# Interface mutations in a minibinder against a Bacillota prophage protein

The target was a prophage protein from Bacillota.

Target sequence: MAYEVKLTIKGEEIPFKRTETPFFKDTTRALILQQHQVKMWGKKDGPTDEDLMNNEKDVANFASSFFNNQFTAKDFIDGAHSESTIAISKIIDECLGSSDPDDSDKTKSKK

Starting binder sequence: VMSMAQWQANLPLKRMARDLHKIAEKDPSKEGDYRALKAALDAKDLEKAGQIIHKNVEANLDYVRSQ

The predicted pose of the binder on its target:
């Protein structure tokens, strides 16, 4: 299984790749990121400007770390397009989707 | 063309909506809020989406922590 994200760096679109499935540390980072996002969007008046800037940094740090620091968080912020952020969102989903509870509805009783 | 900030908000809010859907599967009192959140996101109404998330922040946090 291979993961890919494309960034524009110095005017050129560069694909970055990782072949390893998520490690335990990646799952932990995805959970922390999701928890922070729920808290910031759960504020009565929504996130502040600072919350949005911090979230941008947090997503970029997750992406950089997941791809073994082949690019920096700044590279991600400066060069990510909508397709890049969609790719990272799918990676976050994969890190979280191997958790037990979402398919553990006991109504599936067949052997 | 949607801004990058709108893309950043849209993706995490969509995940929160999926989580709220899973919560509603076990607690039907949340079904109305799930449908309202999904509708707000489809309409790109971030203010309304935020209001629904604010109402449900504790349930979403509990779900996240139970994974």
């Amino acid at each position: 299984m291979a993961y890919e994200v494309k960034l524009t760096i110095k005017g050129e679109e560069i694909p970055f790749k990782r072949t390893e499935t998520p490690f335990f540390k990646d799952t932990t980072r995805a959970l922390i990121l999701q928890q922070h996002q729920v808290k910031m969007w759960g504020k009565k008046d929504g996130p502040t400007d600072e919350d949005l800037m911090n979230n941008e940094k947090d997503v970029a740090n997750f992406a950089s770390s997941f791809f073994n620091n082949q690019f920096t968080a700044k590279d991600f912020i400066d060069g990510a397009h909508s397709e890049s952020t969609i790719a990272i969102s799918k990676i976050i989903d994969e890190c979280l989707g191997s958790s037990d509870p979402d398919d553990s509805d006991k109504t599936k009783s067949k052997k | 063309v949607m801004s990058m900030a709108q893309w950043q908000a849209n993706l995490p809010l969509k995940r929160m909506a999926r989580d709220l859907h899973k919560i509603a599967e076990k607690d039907p009192s949340k079904e109305g809020d799930y449908r309202a959140l999904k509708a707000a996101l489809d309409a790109k109404d971030l203010e309304k989406a935020g209001q629904i998330i604010h109402k449900n922040v504790e349930a979403n946090l509990d779900y996240v922590r139970s994974q």

All structures and binding changes described here were predicted computationally, not observed in experiments.

## 1. Gly50Arg + Asn60Leu

The candidate carrying Gly50Arg + Asn60Leu, both in binder helix 3, outperformed the starting design in silico and became the incumbent. Gly50 had only grazed target Trp41, whereas arginine reached a target loop, hydrogen-bonding to the backbone of Lys43 and Lys44 and resting against Gly46. Binder residue 60 stayed in marginal contact with target Val38. The new loop contacts made Arg50 the likelier contributor, although the two mutations were not tested separately.

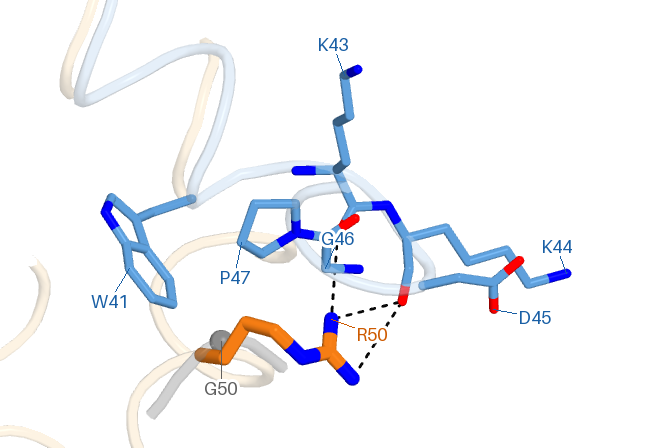
Gly50Arg is shown with target Trp41 and Lys43 to Pro47, with the old residue in gray, the new side chain in orange and target residues in blue. Only one of the repeated predictions is pictured each time, with dashes for its possible hydrogen bonds; the text counts only contacts that most of the models share.

## 2. Arg18Lys

Arg18Lys, in binder helix 1, ranked about level with the incumbent and was not retained. Arginine had formed a salt bridge with target Asp93, while lysine kept the charge but found no stable partner. Hydrogen bonds from binder Gln8 and Arg50 to the target backbone, at Leu52 and Lys43 respectively, also disappeared. These interactions appeared dispensable in this background.

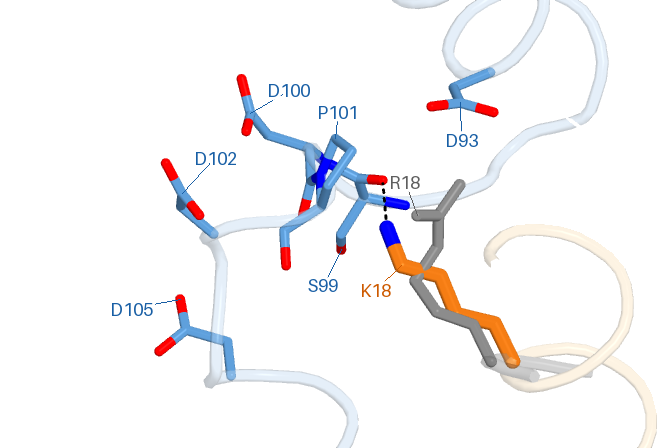
Arg18Lys is shown with target residues including Asp93, Asp100 and Asp102.

## 3. Arg65Leu

With Arg65Leu, near the end of binder helix 3, the modelled interaction was essentially unchanged, and the incumbent stood. Arginine had hydrogen-bonded to target Gln35 while lying close to the positive charge of target Lys39. Leucine only brushed Gln35. The loss of a hydrogen bond may have been offset by relief of the charge repulsion.

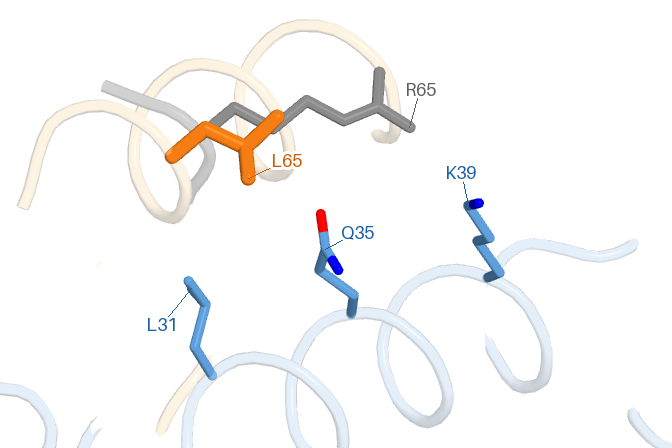
Arg65Leu is shown with target Leu31, Gln35 and Lys39.

## 4. Lys22Glu

The charge reversal Lys22Glu, in binder helix 1, made no appreciable difference to the ranking and was set aside. Although Lys22 had paired with target Asp102 in the starting model, it had no persistent target contact in the incumbent. Glutamate made none either, consistent with a position where charge mattered little.

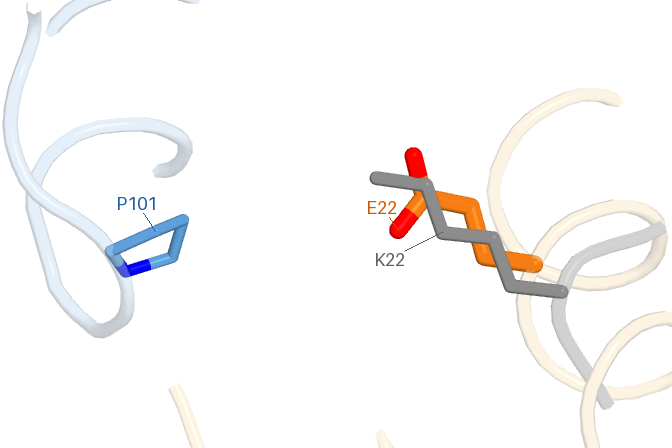
Lys22Glu is shown with target Pro101.

## 5. Trp7Leu

Trp7Leu, early in binder helix 1, made the modelled interaction much stronger and was carried forward. In the incumbent, tryptophan had made only glancing contact with target Thr85. Leucine instead settled against Ser82 and Ile86 on the same target helix, and binder Met4 gained contact with target His81.

The smaller aliphatic side chain probably fitted this surface better than the rigid indole ring. The gain came despite the loss of hydrogen bonds from binder Gln8 to target Leu52 and Asn55, and from binder Arg15 to the backbone of target Ser89.

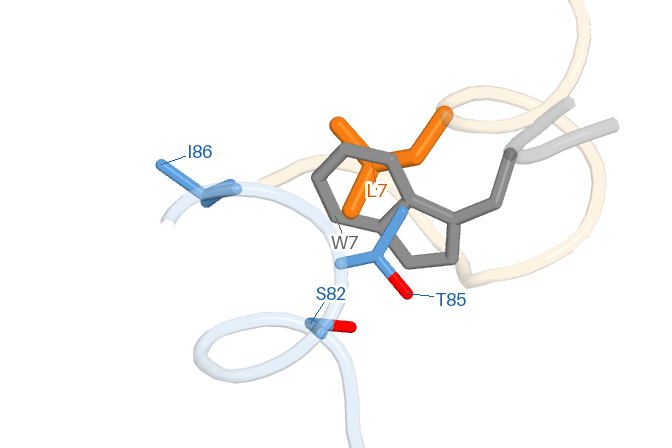
Trp7Leu is shown with target Ser82, Thr85 and Ile86.

## 6. Gln8Ile + Arg65Met

Combining Gln8Ile + Arg65Met, in binder helices 1 and 3, gave a candidate that ranked lower than the incumbent and was dropped. Position 8 exchanged a faint contact with target Trp41 for similarly faint ones with Asn55 and Thr85. Met65 removed the charge near target Lys39 but lost the hydrogen bond to Gln35. Neither hydrophobic replacement packed firmly. The neutral result of Arg65Leu cast some suspicion on Gln8Ile, but the cause was not isolated.

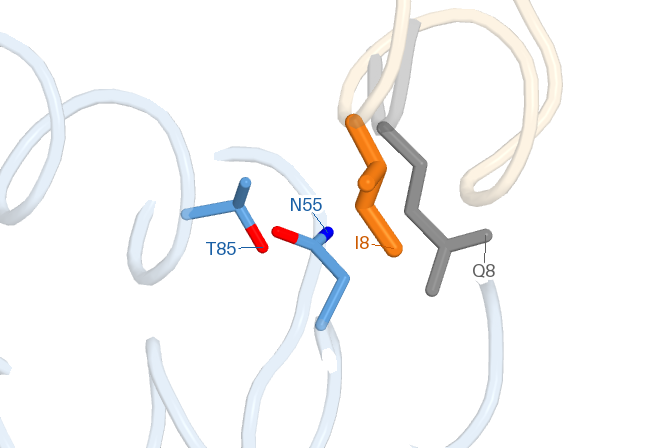
Gln8Ile is shown with target Asn55 and Thr85.

## 7. Arg50His

Arg50His, in binder helix 3, underperformed in silico, so arginine stayed. In this incumbent's model, Arg50 lay against target Trp41 and Gly46 without its earlier hydrogen bonds. Histidine bonded to the backbone of target Lys43 and Lys44 and contacted Asp45 and Gly46, but no longer packed against Trp41. Hydrogen bonding to the loop was therefore not sufficient. Arginine's reach toward Trp41, or its positive charge near Asp45, may have mattered more.

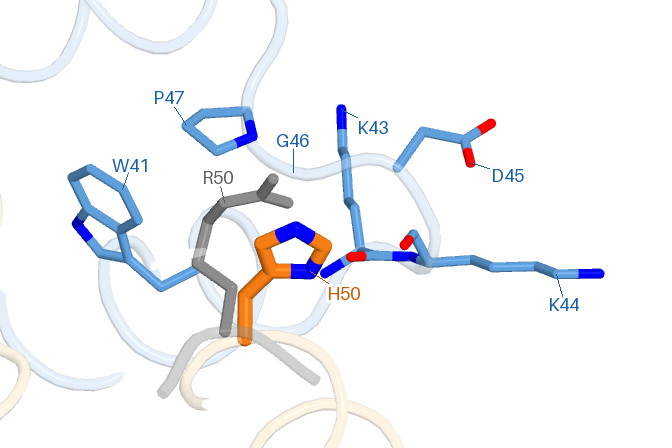
Arg50His is shown with target Trp41 and the loop from Lys43 to Pro47.

## 8. Met4Val

The Met4Val candidate performed on a par with the incumbent in silico and was not adopted. At this site near the start of binder helix 1, both side chains leaned on target His81. The shorter, branched valine preserved that contact, suggesting that methionine's length was not required.

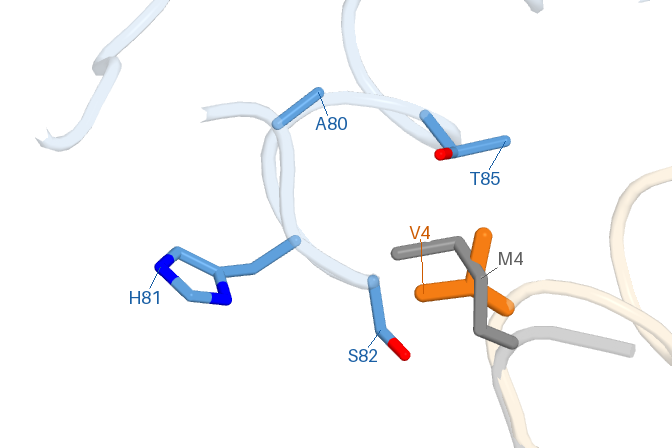
Met4Val is shown with target Ala80, His81, Ser82 and Thr85.

## 9. Arg15Ser

Arg15Ser, in binder helix 1, ranked far lower and was rejected. Arginine had spanned two target helices, packing against Gln34 and Ile92, hydrogen-bonding to Gln37 and Ser89, and forming a salt bridge with Asp93. Serine offered only a hydrogen bond to Gln34. The large penalty was consistent with a site that needed both a long side chain and a charged group able to engage several polar partners.

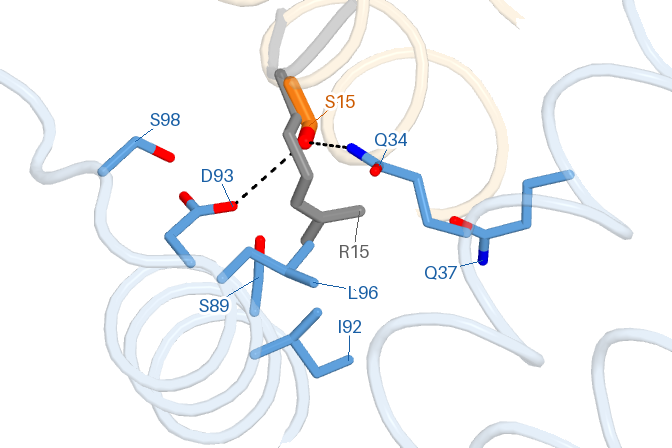
Arg15Ser is shown with target residues including Gln34, Gln37, Ser89, Ile92 and Asp93.

## 10. Asn10Tyr

Asn10Tyr, in binder helix 1, outperformed the incumbent in silico by a wide margin and replaced it. Neither asparagine nor tyrosine made a sustained contact with the target. Elsewhere, target Trp41 gained contact with binder Pro12 and lost it with binder Ile53. Tyrosine may have acted indirectly, by altering how the binder's helices sat, but the contacts did not explain the size of the gain.

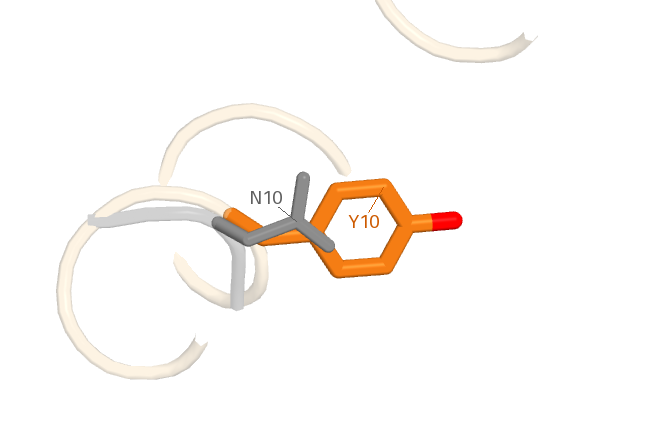
Asn10Tyr is shown with no target residue near enough to be drawn.

## 11. Leu7Thr

The modelled interaction became much weaker with Leu7Thr, and leucine was kept in binder helix 1. Leucine had fitted against target Ser82 and Ile86, whereas the shorter, more polar threonine only skimmed these residues and Thr85. Binder Leu11 also lost its packing against target Thr85, although binder Ile53 regained target Trp41. Together with Trp7Leu, this suggested that position 7 preferred a hydrophobic side chain of intermediate size.

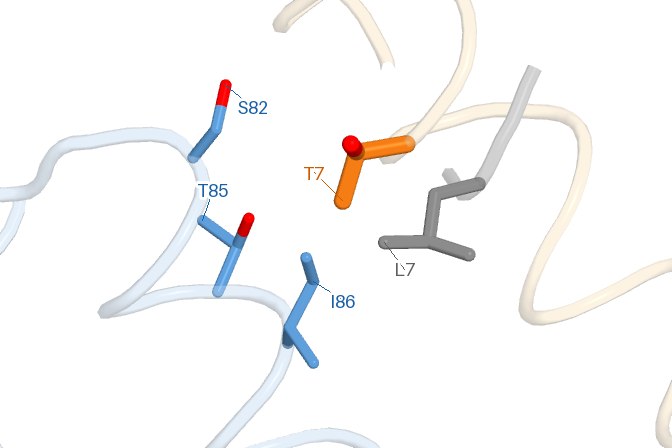
Leu7Thr is shown with target Ser82, Thr85 and Ile86.

## 12. Val57Ile

Val57Ile, in binder helix 3, left the ranking about where it was and was not taken further. Valine had contacted target Val38 and Gly42, while isoleucine kept only Gly42. Target Trp41 lost contact with binder Leu13 but gained a backbone hydrogen bond from binder Arg50. The extra carbon seemed to redistribute contacts without a net benefit.

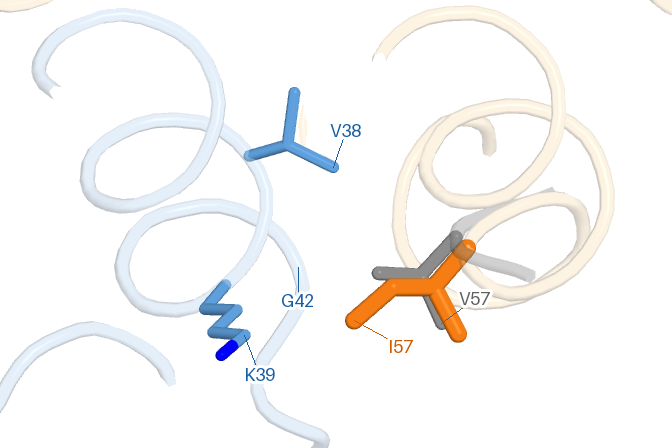
Val57Ile is shown with target Val38, Lys39 and Gly42.

## 13. Arg50Thr

The Arg50Thr candidate ranked lower, leaving the incumbent in place. Here Arg50 had both packed against target Trp41 and Gly46 and hydrogen-bonded to the backbone of Lys43 and Lys44. Threonine scarcely reached this region, and packing shifted at binder Pro12, Ile53, Leu61 and Val64. Because histidine had also fallen short, length and positive charge remained plausible reasons for arginine's advantage.

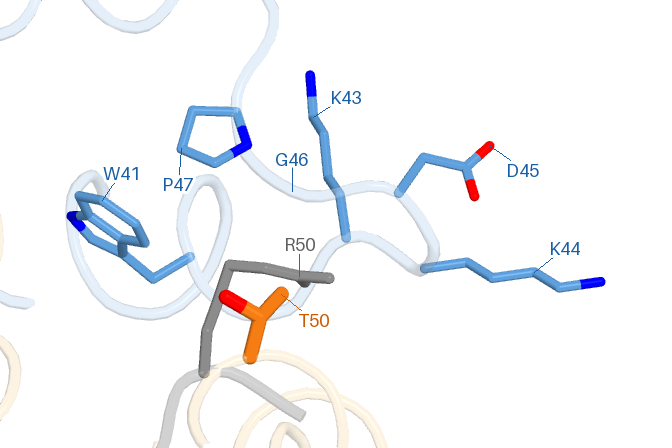
Arg50Thr is shown with target Trp41 and Lys43 to Pro47.

## 14. Ala9Leu

Ala9Leu, in binder helix 1, underperformed severely in silico and was discarded. Both residues contacted target Trp41, but with leucine that tryptophan lost binder Pro12 and picked up Ile53. Binder Arg50 also lost its hydrogen bond to target Lys43, while binder Leu61 gained contact with target Gln35. The larger side chain may have crowded Trp41 and disturbed the fit around it.

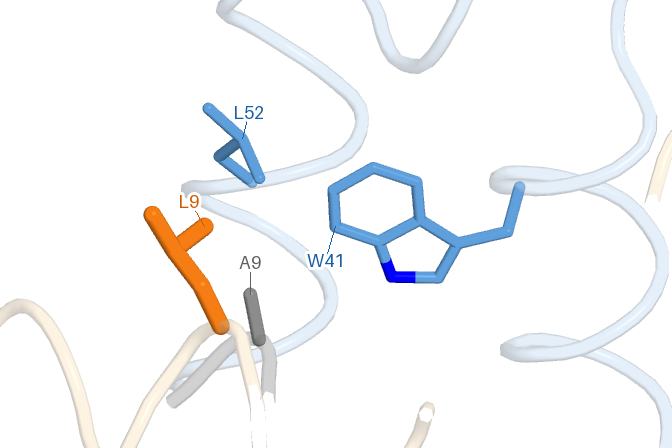
Ala9Leu is shown with target Trp41 and Leu52.

## 15. Arg15Pro

Arg15Pro sharply weakened the modelled interaction and was not kept. Arginine's hydrogen bonds to target Gln34, Gln37 and Ser89, its salt bridge with Asp93 and its packing all gave way to slight contacts with Gln34, Asp93 and Leu96. A new contact between binder Gln67 and target Leu31 did not compensate. Proline may also have strained helix 1, but the serine result suggested that losing arginine was enough for a large penalty.

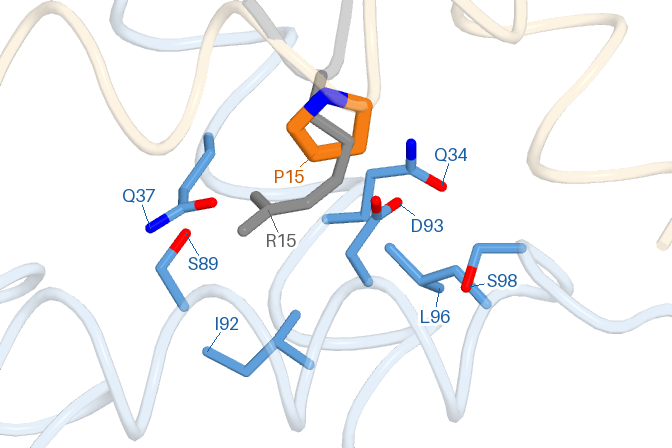
Arg15Pro is shown with target residues including Gln34, Ser89, Asp93 and Leu96.

## 16. His54Ala + Val64Ile

The pair His54Ala + Val64Ile, in binder helix 3, ranked alongside the incumbent and did not displace it. Alanine kept contact with target Gly42 but gave up histidine's hydrogen bonds to the Gly42 and Lys44 backbone and its packing against Lys43 and Lys44. Ile64, like valine, lay against target Gln34 and Gln35. Other contacts rearranged, with target Val38, for example, meeting binder Leu60 instead of Val57. Such shifts may have balanced the losses at the loop.

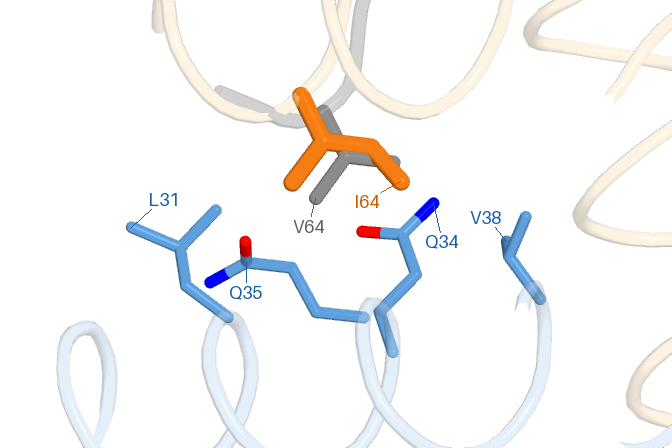
Val64Ile is shown with target Leu31, Gln34, Gln35 and Val38.

## 17. Met4Ile

No clear change in the modelled interaction followed Met4Ile, so methionine remained in binder helix 1. Isoleucine reproduced its contacts with target His81 and Ser82. As with valine, this suggested that the site accepted hydrophobic side chains of different shapes.

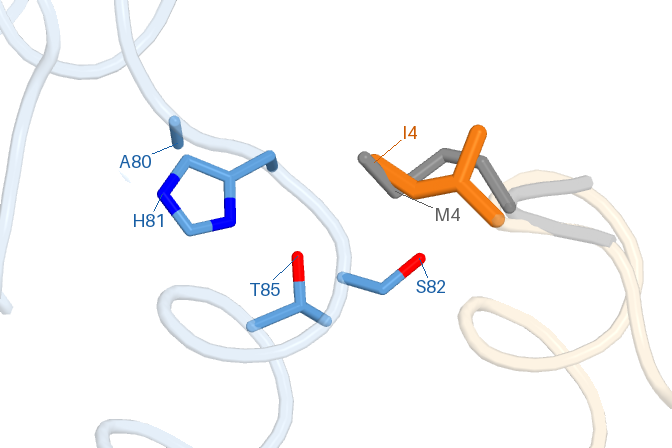
Met4Ile is shown with target Ala80, His81, Ser82 and Thr85.

## 18. His54Ala

On its own, His54Ala roughly matched the incumbent in silico and was not carried forward. Histidine's loop contacts again shrank to packing against target Gly42. Binder Arg18 and Arg50 gained hydrogen bonds to the backbone of target Ser98 and Trp41, respectively, while packing shifted at binder Leu13, Val57 and Leu61. Despite its extensive contacts, His54 appeared replaceable, perhaps because Arg50 still engaged the same loop.

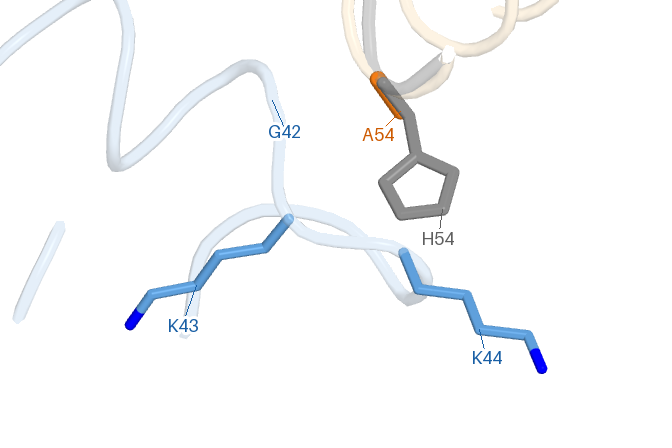
His54Ala is shown with target Gly42, Lys43 and Lys44.

## Final design and target preferences

The best design overall was candidate 10, which carried Trp7Leu + Asn10Tyr + Gly50Arg + Asn60Leu. It ranked far higher than the starting design, and its interface was predicted with confidence.

Final binder sequence: VMSMAQLQAYLPLKRMARDLHKIAEKDPSKEGDYRALKAALDAKDLEKARQIIHKNVEALLDYVRSQ

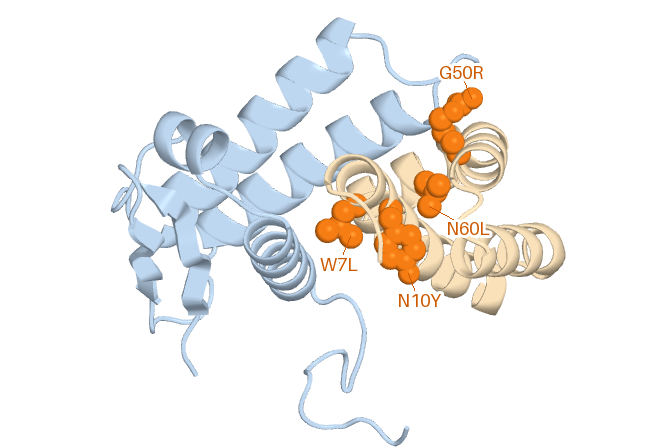
The final complex is shown with the target in pale blue, the binder in pale orange and the side chains that differ from the start as orange spheres.

In binder helix 1, the predictions favored arginine at position 15, linking target Gln34 and Gln37 with Ser89, Ile92 and Asp93. They also favored a medium-sized hydrophobic residue, leucine, at position 7 against target Ser82 and Ile86, and a small one, alanine, at position 9 beside target Trp41. Tyrosine was preferred to asparagine at position 10, although it had no lasting target contact. Binder Leu11, Pro12, Leu13, Met16 and Asp19 also lined the interface but were not varied.

In helix 3, the predictions favored a long, positively charged arginine at position 50, facing target Trp41 and the adjoining loop. Binder positions 4, 18, 22, 54, 57 and 65 tolerated the single mutations tested, as did position 64 within a pair. The changes to avoid, according to the models, were serine or proline at binder position 15, tryptophan or threonine at 7, the added bulk of leucine at 9 and, less severely, histidine or threonine at 50.